# Shaping a minibinder against a DUF6881 protein

The target is a DUF6881 domain-containing protein from Bacillota: MNRFEYIKWYWEHSYDNDPIVFFYEVDIENERYATRMTEVYADRRVAPVIEEGFEFVTEAPIPTPDEINTEPEFYAKYITKEEFEAVYHADRYDGDIGFHRKETR

The starting design is a helical minibinder of 88 residues: MSARHMYHITFLSRSIARRLAGNPEAMAEILELLLRARDDEENLEEILAEILEAAERRGVKGEVLEAMERVWGERDDAPSRKYRRLIR

Modelled complex:
């Protein structure tokens, strides 16, 4: 029985200086606030979010993928803890960074 | 709290944190106001006005407006219509 779930969240936009993929470790026993997260840019750079002295790294709860996927610019899915750990500790993300709504319909 | 409000707060807070990383005092004041907006979805637009006033006092209004535009500027939901009045 797991306390955490792990979410990969794509955000389709054209802004060069904002992340395009977000990864969350969501604490489902504490109202779905995230305990860890990282951001991935279009050039595959990984930027973990670190909040020393705080239990959570988001200011609001993380919705479920079904709730997120109601918005056309978003795509979210569950991932494994192993997938989260790999990206959280990497300098670059070598997985999929493309927005797949059009390709996976 | 609606899922839409959750991700509005989540993305806005992250966008502000990224843009204001070099100004921790301004970031702290503005994020504190954003926590009030999280807890008071009904008065979001009034609290956004307070956020912009604080941003202007801190000399970071442009950064905060850009963060708001990234979250709402491409959407047709209710806050984006009233939000456009605040950013003009």
């Amino acid at each position: 029985m797991n306390r955490f779930e792990y979410i990969k969240w794509y955000w389709e936009h054209s802004y060069d200086n904002d992340p395009i993929v977000f990864f969350y470790e969501v604490d489902i026993e504490n109202e779905r606030y995230a305990t860890r997260m990282t951001e991935v840019y279009a050039d595959r750079r990984v930027a973990p979010v670190i909040e020393e002295g705080f239990e959570f790294v988001t200011e609001a709860p993380i919705p479920t993928p079904d709730e997120i996927n109601t918005e056309p610019e978003f795509y979210a899915k569950y991932i494994t803890k192993e997938e989260f750990e790999a990206v959280y500790h990497a300098d670059r993300y070598d997985g999929d960074i493309g927005f797949h709504r059009k390709e996976t319909r | 709290m609606s899922a839409r409000h959750m991700y509005h707060i989540t993305f806005l807070s992250r966008s502000i944190a990224r843009r204001l990383a070099g100004n921790p005092e301004a970031m702290a004041e503005i994020l504190e106001l954003l926590l009030r907006a999280r807890d008071d979805e009904e008065n979001l637009e009034e609290i956004l006005a307070e956020i912009l006033e604080a941003a202007e006092r801190r000399g970071v209004k442009g950064e905060v407006l850009e963060a708001m535009e990234r979250v709402w500027g491409e959407r047709d939901d209710a806050p984006s219509r009233k939000y456009r009045r605040l950013i003009r």

The site spans target strands bearing Trp9, Trp11, Phe22 and Phe74, a loop running through Ala60, Pro61 and Pro63, and acidic residues including Asp18, Glu39, Glu59 and Glu71. The binder meets it mainly through helix 1. All structures and binding outcomes here are computed, not measured in experiments. Each trial mutates the best binder so far, called the incumbent, and is compared with it.

## Trial 1

What happens on changing alanine 3 to leucine and isoleucine 9 to tyrosine in helix 1? Ala3 rests against target Pro63 and Glu67, and Ile9 against target Glu59 and Ala60.

Predicted binding is far weaker, and the binder cannot be placed reliably. The larger side chains may crowd the interface, though their separate effects are unknown.

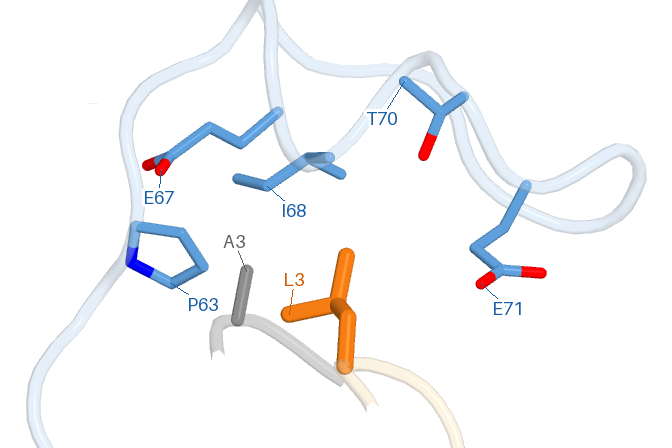
Alanine 3 to leucine near target Pro63, Glu67 and Glu71, with the old side chain gray, the new one orange and target residues blue. In every panel, a dashed line is a polar contact in that particular model; some don't hold up in repeat predictions, and the text doesn't count them.

## Trial 2

Binder Ser13, in helix 1, touches and hydrogen-bonds to target Glu59. How does serine 13 to arginine fare?

It ranks far lower, with no dependable bound structure. Although arginine complements glutamate in charge, it is probably too long for a position already so close to the target.

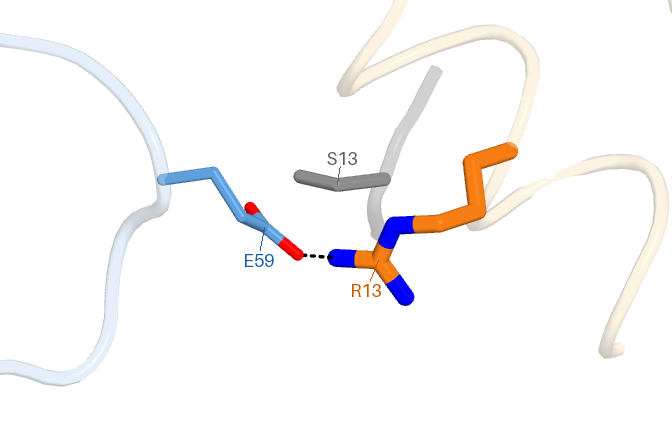
Serine 13 to arginine beside target Glu59.

## Trial 3

What follows from phenylalanine 11 to alanine together with methionine 27 to aspartate? Phe11 in helix 1 nestles among target Trp9, Trp11, Phe22 and Phe74, while Met27 in helix 2 has no lasting target contact.

The pair is predicted to be very harmful and leaves the binding arrangement uncertain. Emptying the aromatic pocket is a likely cause, but Asp27 could also disturb the binder's fold.

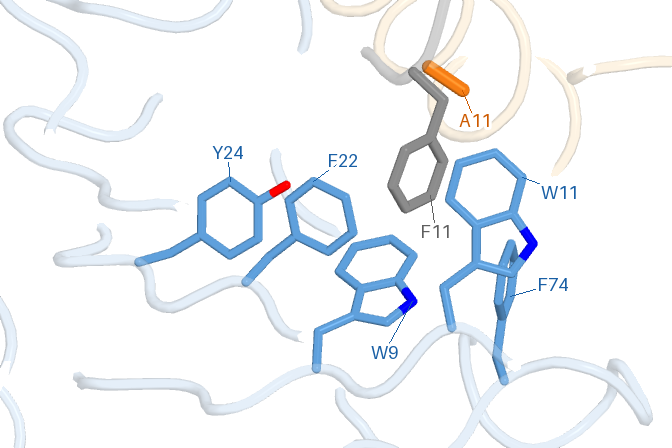
Phenylalanine 11 to alanine, overlaid on the incumbent's pose, among target Trp9, Trp11, Phe22 and Phe74.

## Trial 4

Binder Ala3 lies against target Pro63 and Glu67. What does alanine 3 to lysine do?

This mutation is predicted to be strongly deleterious, and no convincing complex emerges. Lack of room beside the proline may outweigh any attraction to the glutamate.

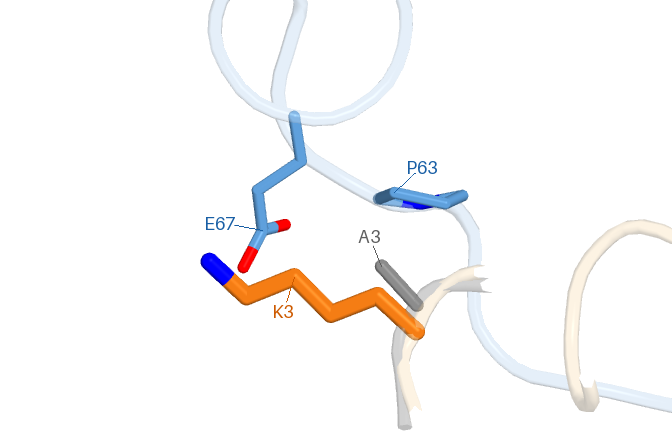
Alanine 3 to lysine, overlaid on the incumbent's pose, near target Pro63 and Glu67.

## Trial 5

Binder Leu31, in helix 2, makes no consistent contact with the target. Does leucine 31 to arginine change the ranking?

The variant ranks far higher and becomes the incumbent. Arg31 forms salt bridges with target Glu51 and Glu59. Elsewhere, binder Thr10 gains contact with target Thr58, while binder Ile9 loses contact with target Glu59. The long, positive side chain probably helps by reaching acidic groups that leucine leaves unused.

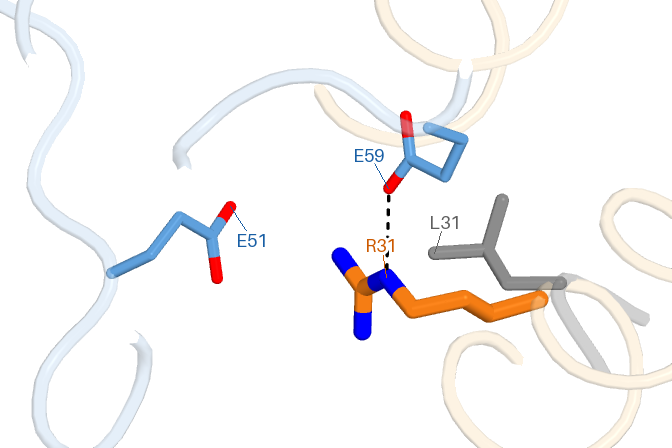
Leucine 31 to arginine with target Glu51 and Glu59.

## Trial 6

How do isoleucine 9 to lysine and arginine 18 to tyrosine perform together? In helix 1, Ile9 touches target Ala60, while Arg18 forms salt bridges with target Asp18 and Glu39 and leans on target Pro19.

Predicted binding is much weaker, with no reliable placement. Tyrosine cannot replace those salt bridges, and lysine puts a charge at a nonpolar contact, so either could be responsible.

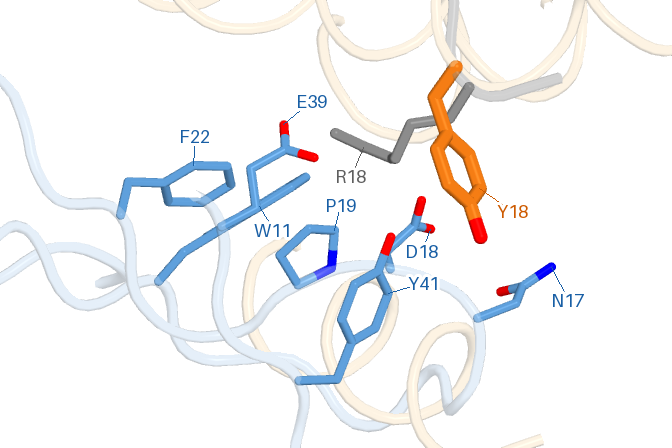
Arginine 18 to tyrosine, overlaid on the incumbent's pose, near target Asp18, Pro19 and Glu39.

## Trial 7

Binder Ser15, in helix 1, only grazes target Asp18. What comes of serine 15 to lysine?

It is predicted to be very harmful, and the complex becomes uncertain. Serine's faint contact does not explain this, though there may be too little space for lysine.

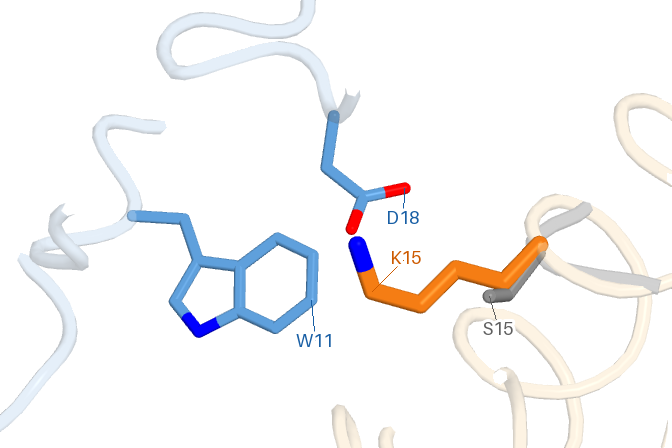
Serine 15 to lysine, overlaid on the incumbent's pose, near target Trp11 and Asp18.

## Trial 8

What is the effect of methionine 6 to tyrosine with arginine 18 to lysine? Met6 in helix 1 lies across target Pro61 and Pro63, and Arg18 bridges target Asp18 and Glu39.

The variant ranks far lower and has no trustworthy pose. A rigid ring may fit the prolines poorly, and lysine, though still positive, may not span both acids as arginine does. The trial cannot separate these possibilities.

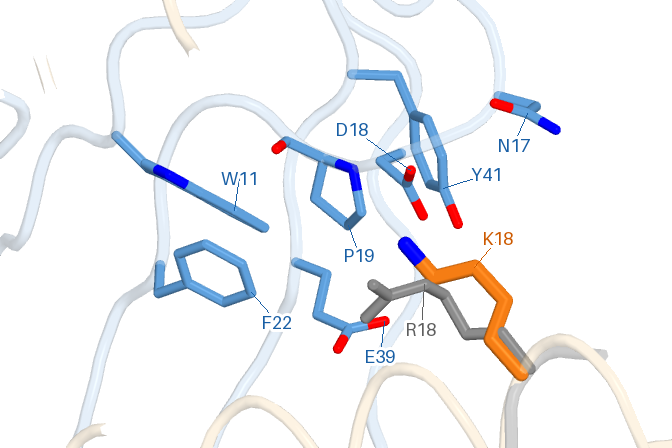
Arginine 18 to lysine, overlaid on the incumbent's pose, near target Asp18, Pro19 and Glu39.

## Trial 9

Early in helix 1, binder Ala3 touches target Pro63 and Glu67, and binder Arg4 forms a salt bridge with target Glu71. Where do alanine 3 to serine and arginine 4 to leucine leave the design?

They leave predicted binding far weaker. Ser3 touches and hydrogen-bonds to target Glu67 but gives up the proline, and Leu4 meets target Glu71 without a salt bridge. Target Pro63 gains contact with binder Tyr7 but loses binder Met6, and binder Thr10 leaves target Thr58. The new contacts apparently fail to repay the lost charge pairing and packing.

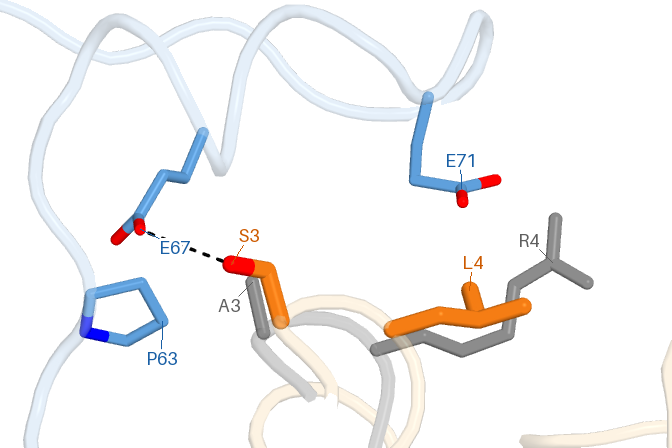
Alanine 3 to serine and arginine 4 to leucine beside target Pro63, Glu67 and Glu71.

## Trial 10

What if alanine 3 to leucine is paired with glutamate 66 to valine? Ala3 contacts target Pro63 and Glu67, while Glu66 in helix 4 just brushes target Asn17.

This pair ranks lower. Leu3 keeps both neighbours, and Val66 has no regular partner. Binder Met6 and Ile9 lose target Pro63 and Ala60, respectively. Leucine may be nudging helix 1 away from that loop, although Val66 could contribute to the decline.

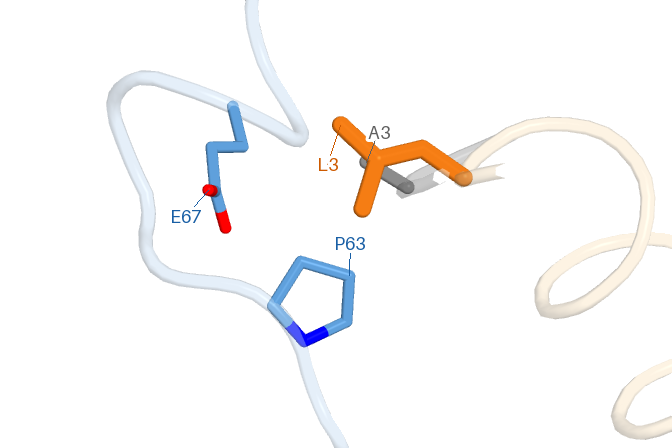
Alanine 3 to leucine beside target Pro63 and Glu67.

## Trial 11

Binder Arg19 in helix 1 and Arg70 in helix 4 both form salt bridges with target Asp18, and Arg70 also rests against that residue and target Tyr15. How do arginine 19 to asparagine and arginine 70 to lysine fare?

Together they are predicted to be highly deleterious. Lys70 preserves the old contacts, but Asn19 makes no steady ones, and binder Thr10 loses target Thr58. The missing salt bridge at position 19 is the likelier cause, though it is not isolated here.

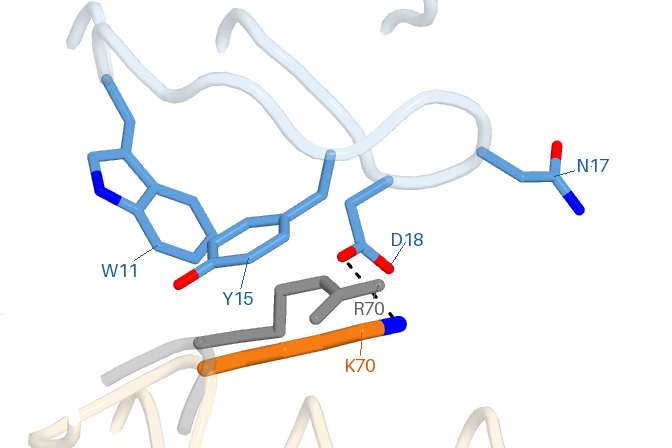
Arginine 70 to lysine near target Tyr15 and Asp18.

## Trial 12

What results from phenylalanine 11 to methionine plus alanine 21 to lysine? Phe11 occupies the target's aromatic pocket, while Ala21 sits in a binder loop with no stable target contact.

Predicted binding is much weaker. Met11 keeps target Trp11 but loses Trp9, Phe22 and Phe74, and Lys21 finds no steady partner. This suggests that the pocket needs a ring's broad surface as well as hydrophobicity.

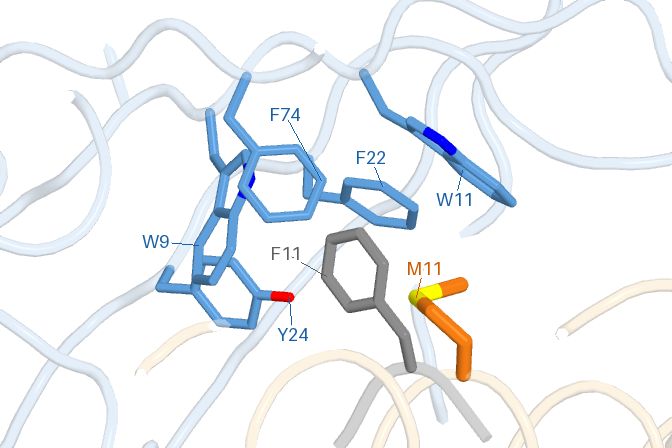
Phenylalanine 11 to methionine among target Trp9, Trp11, Phe22 and Phe74.

## Trial 13

With binder Met6 resting on target Pro61 and Pro63, how does methionine 6 to valine compare?

It ranks far lower. Val6 keeps both prolines and adds target Ala60, and binder Arg4 gains packing against target Glu71, while binder Thr10 loses target Thr58. These contacts do not readily explain so large a drop. Short, branched valine may fit less snugly, and it is generally less favorable in helices.

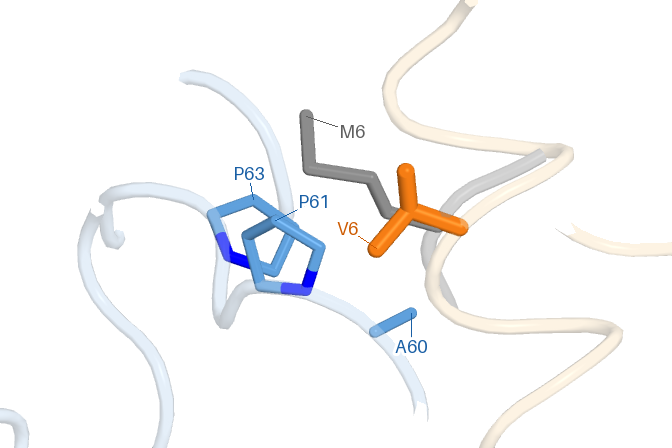
Methionine 6 to valine beside target Ala60, Pro61 and Pro63.

## Trial 14

What about methionine 6 to tryptophan, at the same contact with target Pro61 and Pro63?

The mutation is predicted to be very harmful, and the binder has no well-defined placement. Tryptophan is probably too bulky. Taken with valine and tyrosine, it suggests that this spot suits methionine's slender, flexible chain.

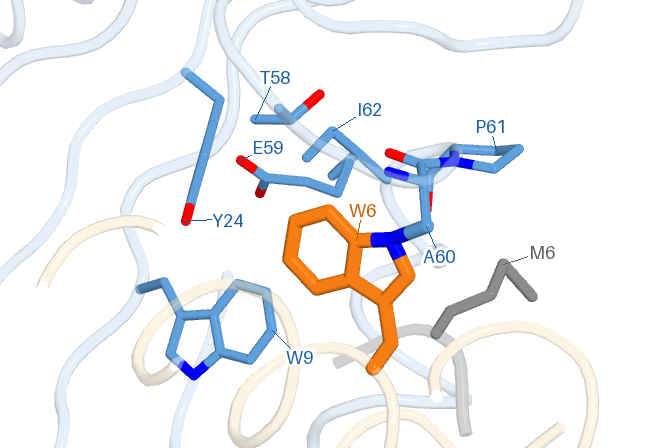
Methionine 6 to tryptophan near target Trp9, Tyr24 and the loop from Thr58 to Ile62.

## Trial 15

Binder Arg19 pairs its charge with target Asp18. What does arginine 19 to phenylalanine do?

It makes predicted binding far weaker, with no credible bound arrangement. Like asparagine, phenylalanine cannot form the salt bridge, which supports the inference that positive charge matters here.

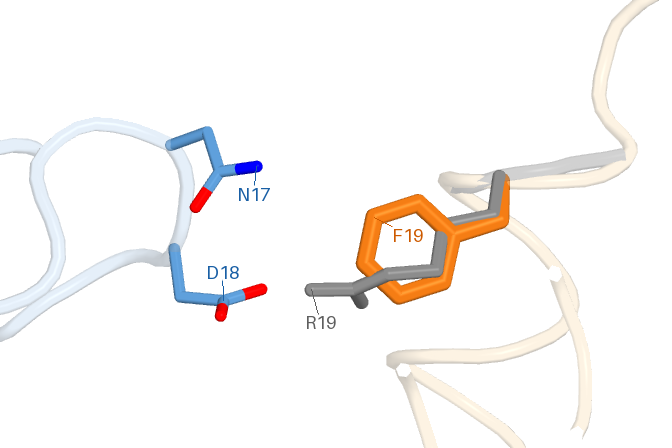
Arginine 19 to phenylalanine, overlaid on the incumbent's pose, near target Asn17 and Asp18.

## Trial 16

How does the design respond to phenylalanine 11 to methionine with arginine 70 to aspartate? Phe11 contacts the target's aromatic cluster, while Arg70 touches target Tyr15 and forms a salt bridge with target Asp18.

The combination is predicted to be severely deleterious and yields no reliable complex. Methionine may underfill the pocket, and binder Asp70 may repel target Asp18, but their shares of the loss are unknown.

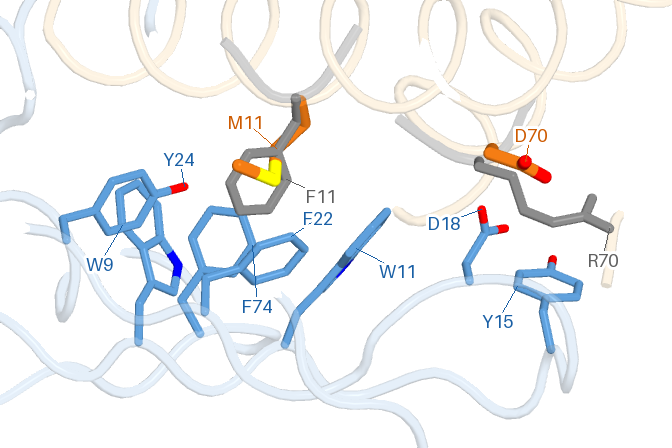
Phenylalanine 11 to methionine and arginine 70 to aspartate, overlaid on the incumbent's pose, near target Trp11, Tyr15, Asp18 and Phe22.

## Trial 17

Binder Leu35, in helix 2, lies against target Glu59. Where does leucine 35 to arginine rank?

It ranks higher, so Arg35 joins Arg31 in the incumbent. Arg35 keeps the packing and adds a salt bridge to target Glu59. That glutamate also regains contact with binder Ile9 but loses its hydrogen bond to binder Ser13. The added charge pairing seems to outweigh that loss.

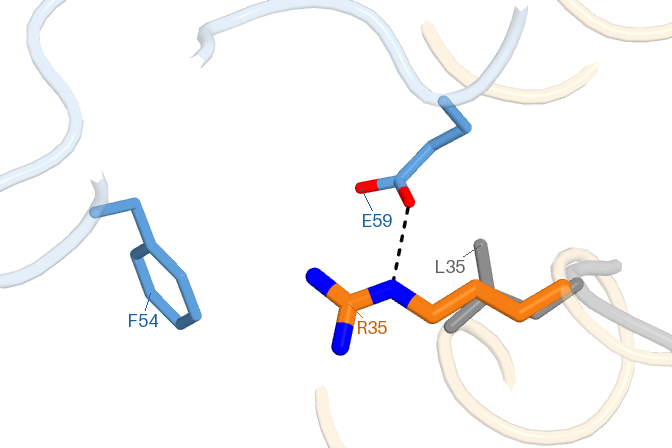
Leucine 35 to arginine near target Phe54 and Glu59.

## Trial 18

Neither binder Trp72 in helix 4 nor Glu74 in the following loop touches the target consistently. What follows from tryptophan 72 to phenylalanine and glutamate 74 to asparagine?

The pair is predicted to be beneficial, and both mutations are kept. Asn74 hydrogen-bonds to target Tyr15, binder Arg70 gains packing against target Asp18, and Phe72 has no steady target contact. The hydrogen bond and the removal of negative charge near an acidic surface may both help, although a contribution from Phe72 cannot be excluded.

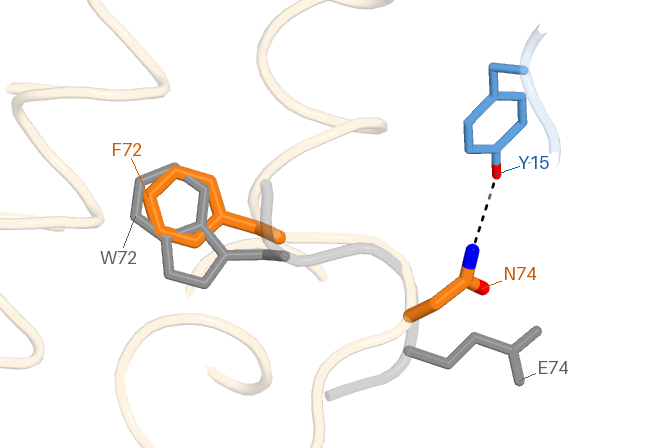
Glutamate 74 to asparagine and tryptophan 72 to phenylalanine, shown with target Tyr15.

## What this target wants from a binder

The best design comes from trial 18, carries Arg31, Arg35, Phe72 and Asn74, and ranks far higher than the start, with a confidently predicted interface.

Its sequence is: MSARHMYHITFLSRSIARRLAGNPEAMAEIRELLRRARDDEENLEEILAEILEAAERRGVKGEVLEAMERVFGNRDDAPSRKYRRLIR

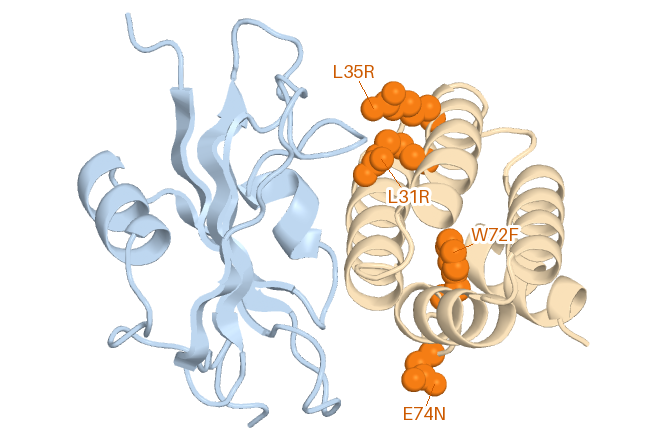
The whole final complex, with the target pale blue, the binder pale orange and side chains that differ from the start as orange spheres.

The predictions favor a closely fitted core on helix 1. Binder Phe11 fills the pocket of target Trp9, Trp11, Phe22 and Phe74, with binder Tyr7 adding aromatic contact alongside. Flexible Met6 and nonpolar Ile9 on the binder cover the target loop from Ala60 to Pro63.

Around that core, they favor positive side chains that can reach the target's acids. Binder Arg4 meets target Glu71, while binder Arg14, Arg18, Arg19 and Arg70 share target Asp18 and Glu39. The clearest gains come from arginines at binder positions 31 and 35, facing the patch of target Glu51 and Glu59. A neutral hydrogen-bonding residue at binder position 74 may also help.

The predictions argue against long side chains at binder positions 3, 13 and 15, even positive ones beside an acid. They also disfavor valine or bulky rings at position 6, loss of the ring at 11, and replacement of the arginines at 18 and 19, although the evidence for positions 11 and 18 comes only from paired mutations.